Changing a minibinder for a nucleotidyl transferase domain

Our target was a polymerase nucleotidyl transferase domain-containing protein from Lachnospiraceae.

The target's sequence: MCTKSELKIVLQEVENASKQLYGDKLNKIILYGSYARGDNTEESDIDIMIILDGDIDDVKKMRSLTAEMASNISIEQEVFLSIVLRDKKHFEDSLDFLPFYQNIEREGITVYG

The starting binder's sequence: SELLQLFEKFKKKFSKKVARSGASSAASKIRQKKHFLRLVSILLRFFPDDEDKEEVKKKAEEFIN

Folding the sequences together gives this model.
């Protein structure tokens, strides 16, 4: 379903929309999961982690707007965009202990930051 | 609630996209239903503890069927 050209368009849309939405709080955008590994199927989500500067309260207040952004891009580009929004502190604290975050650090493709 | 308001916006945008596409075959309607319902499930992941999740699931089925 999502070709390499279509993926590039989606990632650029995510980056552009994220810069507008988060401004100076935007720390990093990481592509992970099957699209980062290259073993994706037509049914695969495009998995994105967005890391914001600030703390958990900054993430919480951006949740609904982030969900709306993901939905708009998913509808327009006819993809399944899955965004995980995290604060930088949680991401950094989790790297030492949680395999999910260790895999993202090792296998993820940096889209921004 | 935030989730219900977002879901209503989501429905409107999805409907506009479908209208612009012009696809009306039975196969295209099946693809649109699957796309819509999966996007709803992804949307709900942003709100893991929201009390309105079951209402949104019910409304989503009613809207697309």
């Amino acid at each position: 379903m999502c070709t390499k050209s279509e993926l590039k368009i989606v990632l650029q849309e995510v980056e552009n929309a994220s810069k507008q939405l988060y401004g100076d709080k935007l720390n990093k955008i990481i592509l992970y999961g099957s699209y980062a590994r290259g073993d994706n199927t037509e049914e695969s989500d495009i998995d994105i982690m967005i890391i914001l500067d600030g703390d958990i309260d900054d993430v919480k207040k951006m949740r609904s707007l982030t969900a709306e952004m993901a939905s708009n891009i998913s509808i327009e580009q006819e993809v399944f965009l899955s965004i995980v929004l995290r604060d930088k502190k949680h991401f950094e604290d989790s790297l030492d202990f949680l395999p999910f975050y260790q895999n993202i650090e090792r296998e993820g493709i940096t889209v921004y930051g | 609630s935030e989730l219900l308001q977002l879901f209503e916006k989501f429905k409107k945008k999805f409907s506009k996209k479908v209208a612009r596409s012009g696809a009306s075959s039975a196969a295209s309607k099946i693809r649109q239903k699957k796309h819509f319902l999966r996007l709803v499930s992804i949307l709900l992941r942003f709100f893991p503890d929201d009390e309105d999740k079951e209402e949104v699931k019910k409304k989503a089925e009613e809207f697309i069927n």

Every structure here, and every effect on binding, was a computer prediction rather than a measurement.

We began with Phe10Trp in the binder, and the complex was predicted to form far less readily. Phe10, on the first helix, had packed against the target's Ser71 and Ile75, and tryptophan did the same. Farther off, the binder's Glu2 and Phe47 both lost touch with the target's Arg63, so the larger ring may have shifted how the binder sat. The starting design remained the running best.

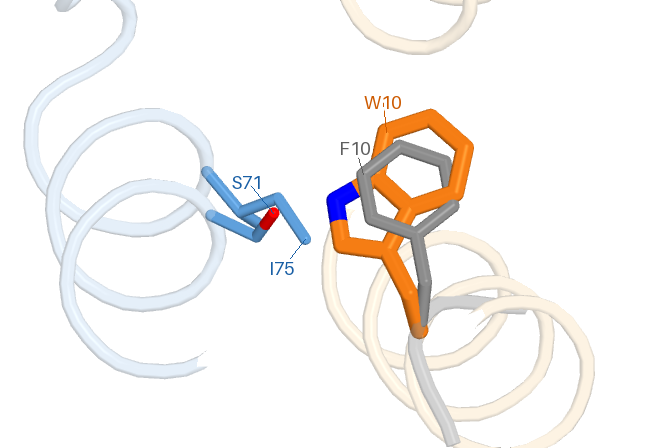
Phe10Trp beside the target's Ser71 and Ile75, with the old side chain gray, the new one orange and target residues blue. Here and below, any dashes link polar atoms that lie close in one sampled model; some don't hold up in repeat predictions, and the text doesn't count them.

With Phe46His, on the second helix, the binder's engagement looked likely to be preserved. Phenylalanine had lain against the target's Arg63, Thr66, Ala67 and Ile83, while histidine kept only Ala67 and Ile83. A smaller flat ring apparently covered enough of this patch, but with no gain we kept phenylalanine.

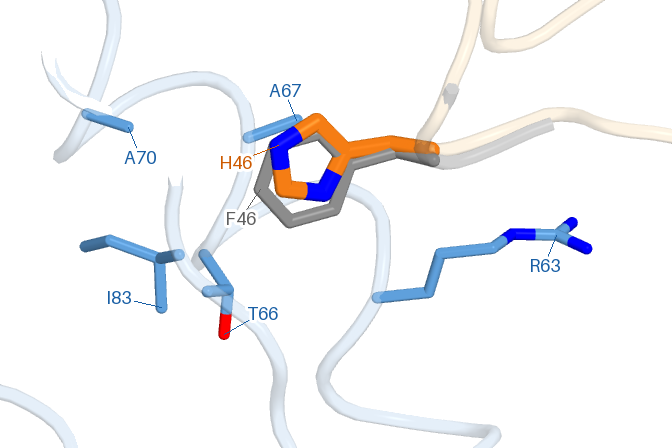
Phe46His with the target's Arg63, Thr66, Ala67, Ala70 and Ile83.

Ile42Val left the binder's predicted hold looser than that of the running best. Isoleucine, on the second helix, had rested on the target's Phe80. Valine, one carbon smaller, lost that contact and only grazed the target's Leu81 and Ser82. It was probably too short for the gap, and it was dropped.

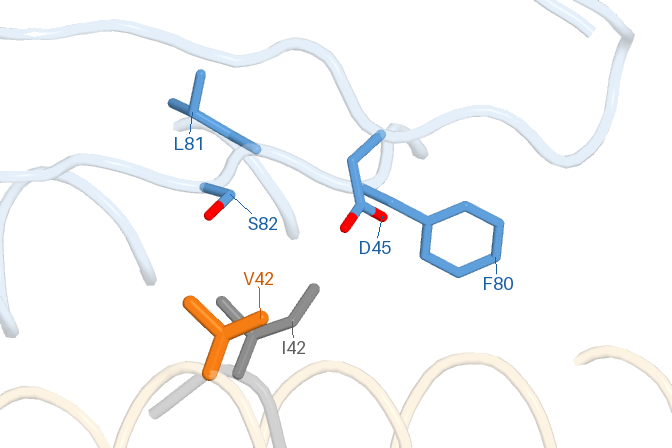
Ile42Val near the target's Asp45, Phe80, Leu81 and Ser82.

Upon Leu6His, the modelled complex formed less readily. Leucine, on the first helix, had packed against the target's Ala67 and Glu68. Histidine left Ala67 and made hydrogen bonds to the target's Ser64, while the binder's Glu2 and Phe46 lost their contacts with Arg63 of the target. The new bonds seemingly did not repay the disturbed packing, so leucine stayed.

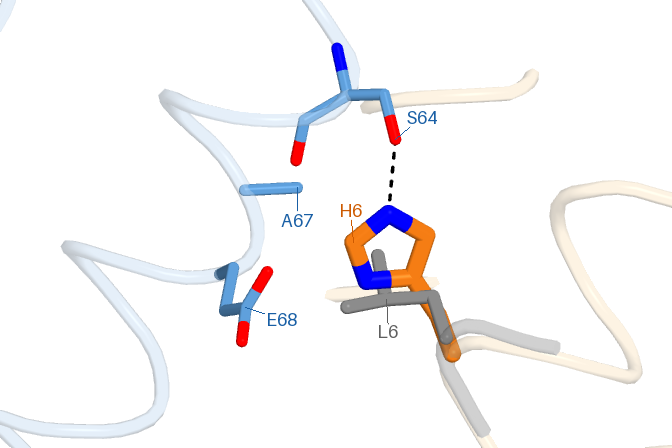
Leu6His with the target's Ser64, Ala67 and Glu68.

When the binder took on Ala26Pro, its expected engagement was about the same. Neither residue at this second-helix position made steady contact with the target, which may be why even proline was tolerated. The salt bridge from the binder's Glu2 to the target's Arg63 disappeared without evident cost. We kept alanine.

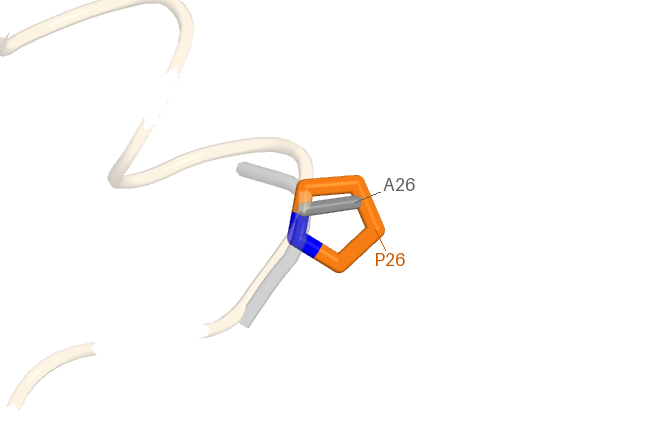
Ala26Pro, with no target residue close enough to be drawn.

Lys13Asn + Arg38Tyr loosened the computed hold. On the first helix, asparagine kept lysine's hydrogen bond to the target's Asn72 but lost its salt bridge to Glu68. On the second, tyrosine still touched the target's Phe80, but gave up arginine's bond to the Glu43 backbone and replaced the salt bridge to Asp45 with a hydrogen bond. Removing positive charge opposite acidic residues was a plausible cause, though we could not divide the blame. Neither change was kept.

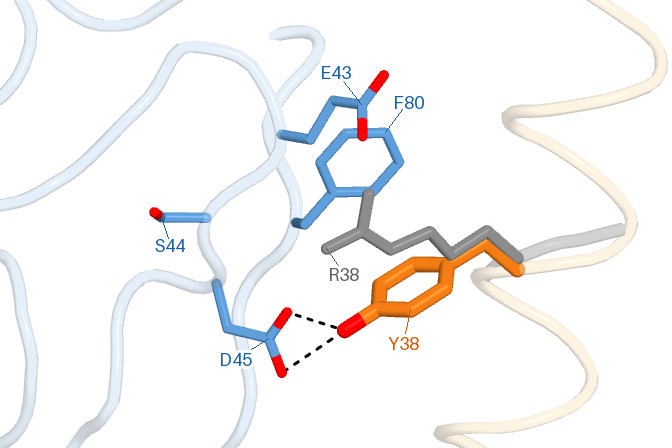
Arg38Tyr with the target's Glu43, Ser44, Asp45 and Phe80.

Upon Lys17His + Ile42Leu, the complex was predicted to form more readily. Like lysine, His17 on the first helix packed against the target's Ile75, Glu76 and Glu78. It exchanged the salt bridge to Glu78 for a hydrogen bond, and bonded to the backbone of Ile75 instead of Glu76. Leu42 kept the target's Phe80 and also reached Ser82. Elsewhere, the binder's Lys34 gained a salt bridge to the target's Glu43, and its His35 bonded to the target's Ser74 backbone. Either change could have improved the fit, and both went into the new running best.

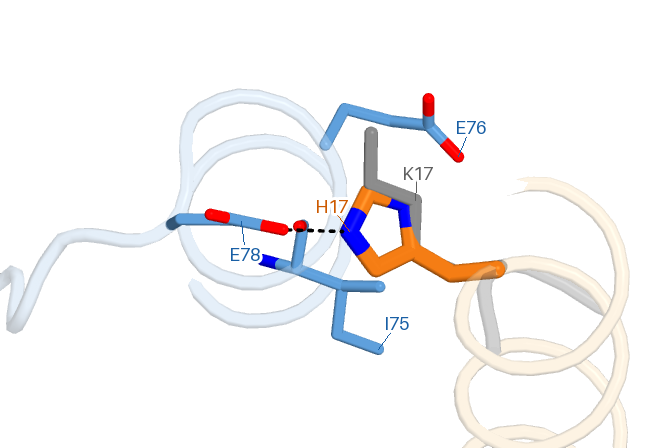
Lys17His with the target's Ile75, Glu76 and Glu78.

With Lys9Ala, engagement was expected to be preserved. Alanine lost the salt bridge that this first-helix lysine had made to the target's Glu68, but the binder's Lys13, one turn along, picked it up. The neighbor may have compensated. Lys9 stayed in the running best.

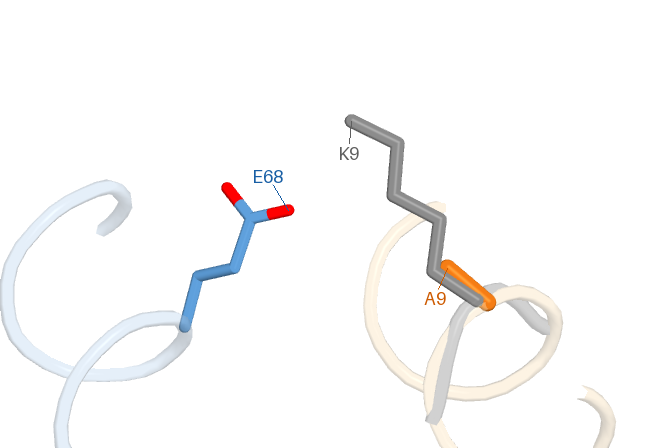
Lys9Ala opposite the target's Glu68.

Phe14Tyr + Phe47Tyr left the predicted hold much as it was. Tyr14, on the first helix, packed on the target's Ile75 just as phenylalanine had. Tyr47, in the loop after the second helix, kept the target's Arg63 but lost Ser64. The rings seemed to do the same work with hydroxyls added, and we did not adopt the pair.

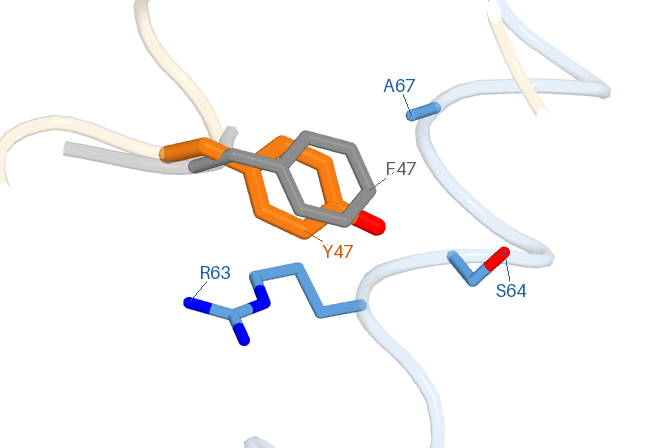
Phe47Tyr with the target's Arg63, Ser64 and Ala67.

Upon Phe14Val, the modelled complex formed far less readily. Valine still touched the target's Ile75, so that contact alone did not explain the result. However, the binder's Lys34 lost its salt bridge to the target's Glu43, and its His35 lost the bond to the target's Ser74 backbone. Since tyrosine had been tolerated, a large ring here may have helped support the arrangement of the helices. Phenylalanine stayed.

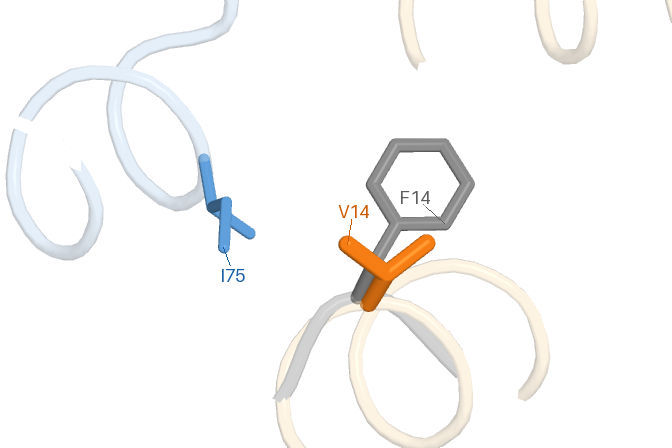
Phe14Val beside the target's Ile75.

When the binder took on Glu2Asn + Leu42Tyr, its predicted engagement was impaired. Asn2 lost glutamate's salt bridge to the target's Arg63 and hardly reached Ser64. Tyr42 kept the target's Phe80, left Ser82 and hydrogen-bonded to Asp45, while the binder's Leu39, Phe46 and Phe47 each lost a packing contact. Crowding by tyrosine was one possibility, but neither change was tested alone, and both were set aside.

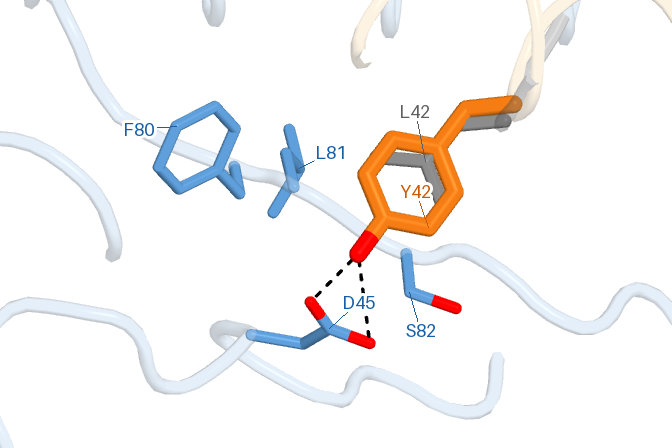
Leu42Tyr with the target's Asp45, Phe80, Leu81 and Ser82.

Arg45Tyr left the computed hold far looser. In the running best, this second-helix arginine only brushed the target's Asp45 and Ser82, and tyrosine made no steady contact. Such light contacts did not explain so large an effect. Arg45 had formed a salt bridge to the target's Asp45 in the starting design, so its charge may have mattered even at a distance. We kept it.

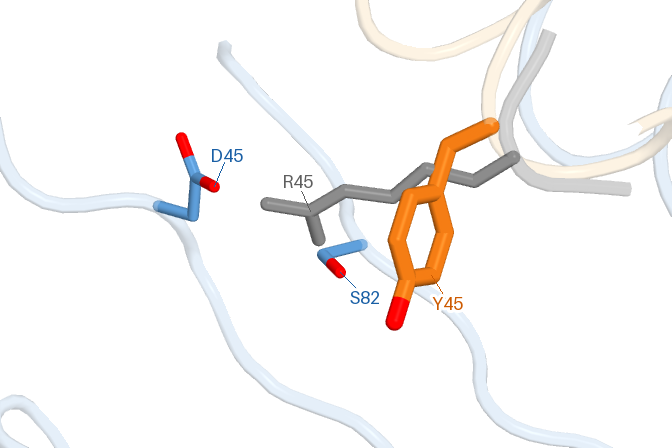
Arg45Tyr near the target's Asp45 and Ser82.

Upon Arg38Gln + Leu39Asn, the complex was predicted to form less readily. Gln38 retained packing on the target's Phe80 but lost arginine's salt bridges to Glu43 and Asp45. Asn39 traded leucine's packing on the target's Ser74, Ile75 and Phe80 for a hydrogen bond to Ser74. The second helix thus lost both charge pairing and nonpolar contact, and either could have been responsible. The running best was unchanged.

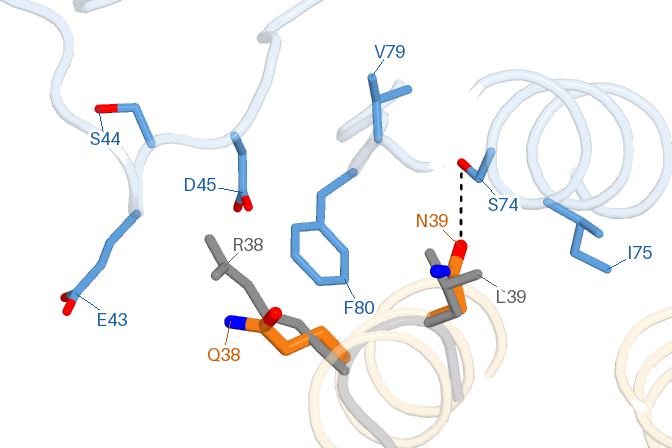
Arg38Gln + Leu39Asn with the target's Glu43, Ser44, Asp45, Ser74, Ile75, Val79 and Phe80.

With Phe10Gln, the binder's engagement was expected to be enhanced. Glutamine gave up phenylalanine's packing on the target's Ile75, stayed against Ser71, and formed hydrogen bonds to Ser71 and Asn72. The binder's Leu6 also regained the target's Ala67, and its Lys13 bonded again to the target's Asn72. A slender, neutral amide seemed to suit this polar spot better than either aromatic ring. This design became the running best.

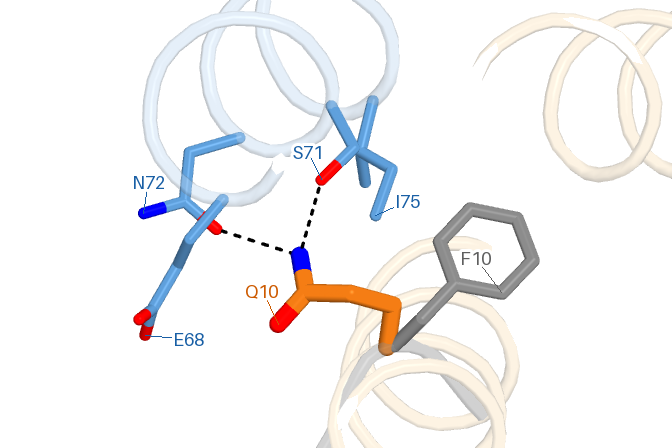
Phe10Gln with the target's Glu68, Ser71, Asn72 and Ile75.

Lys9Arg left the predicted hold about as it was. Arginine kept the salt bridge to the target's Glu68, though not lysine's packing against it. Together with the alanine result, this suggested an undemanding position, and lysine remained.

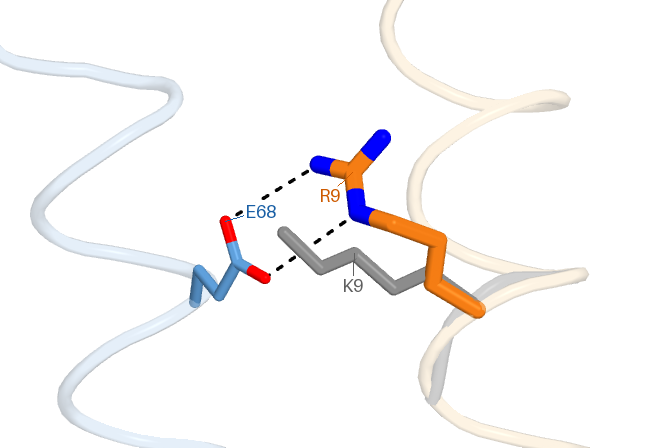
Lys9Arg opposite the target's Glu68.

Upon Gln10Lys + Arg31Glu, the modelled complex formed far less readily. No reliable placement of the binder emerged, so we could not read the new contacts. Gln10 had bonded to the target's Ser71 and Asn72, while Arg31, on the second helix, had bonded to the target's Glu78 backbone and packed on Phe80. Lysine may have been a poor substitute for the amide, or glutamate may have been repelled by the acidic surface. We kept neither.

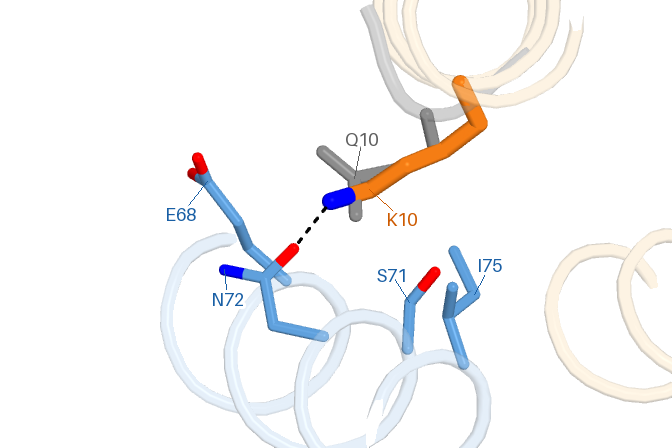
Gln10Lys with the target's Glu68, Ser71, Asn72 and Ile75.

When the binder took on Phe46Arg, its predicted engagement was greatly impaired. Arginine kept the target's Ala67 and made hydrogen bonds to Ser82 and the Ile83 backbone, but lost the ring's packing on Arg63, Thr66 and Ile83. Histidine had been tolerated with reduced packing, so the trouble may have been a long, charged chain on a partly nonpolar patch beside the target's own Arg63. Phenylalanine stayed.

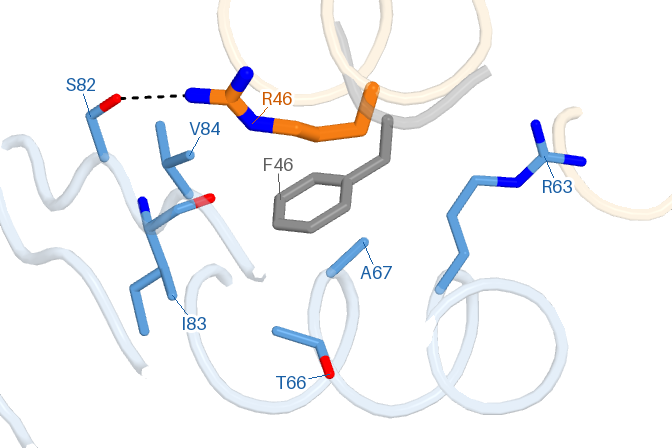
Phe46Arg with the target's Arg63, Thr66, Ala67, Ser82, Ile83 and Val84.

The best design overall carried Phe10Gln + Lys17His + Ile42Leu. It was predicted to bind better than the start, with a confidently modelled interface.

Its sequence: SELLQLFEKQKKKFSKHVARSGASSAASKIRQKKHFLRLVSLLLRFFPDDEDKEEVKKKAEEFIN

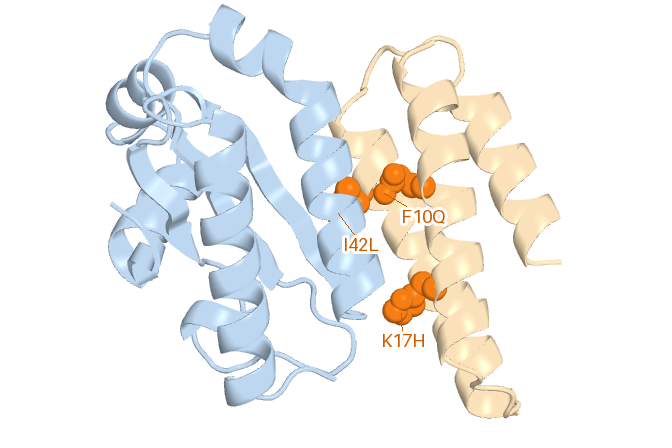
The final complex, with the target pale blue, the binder pale orange and the side chains that differ from the start as orange spheres.

So what did this target want? Along the binder's first helix, the predictions favored leucine at 6 against the target's Ala67 and Glu68, a neutral amide at 10 for Ser71 and Asn72, and an aromatic ring at 14 over Ile75. Histidine at 17, facing the target's Ile75 to Glu78, was favored together with leucine at 42, which in the final model had settled against the target's Ala70 and Ser71.

Along the second helix, they favored keeping the binder's Arg31, Lys34, Arg38 and Arg45 toward the acidic surface around the target's Glu43, Asp45 and Glu78, although only Arg45 was changed alone. The binder's His35 supplied hydrogen bonds to the target's backbone, Leu39 supplied nonpolar packing, and position 46 was best left as a ring over the target's Ala67 and Ile83. Binder positions 9 and 26 were forgiving.

The predictions argued against tryptophan at 10, histidine at 6, valine at 14 or 42, tyrosine at 45 and arginine at 46. Trading packing for hydrogen bonds was favored at position 10, opposite polar side chains, but not at 6 or 46, where the binder covered the target's Ala67.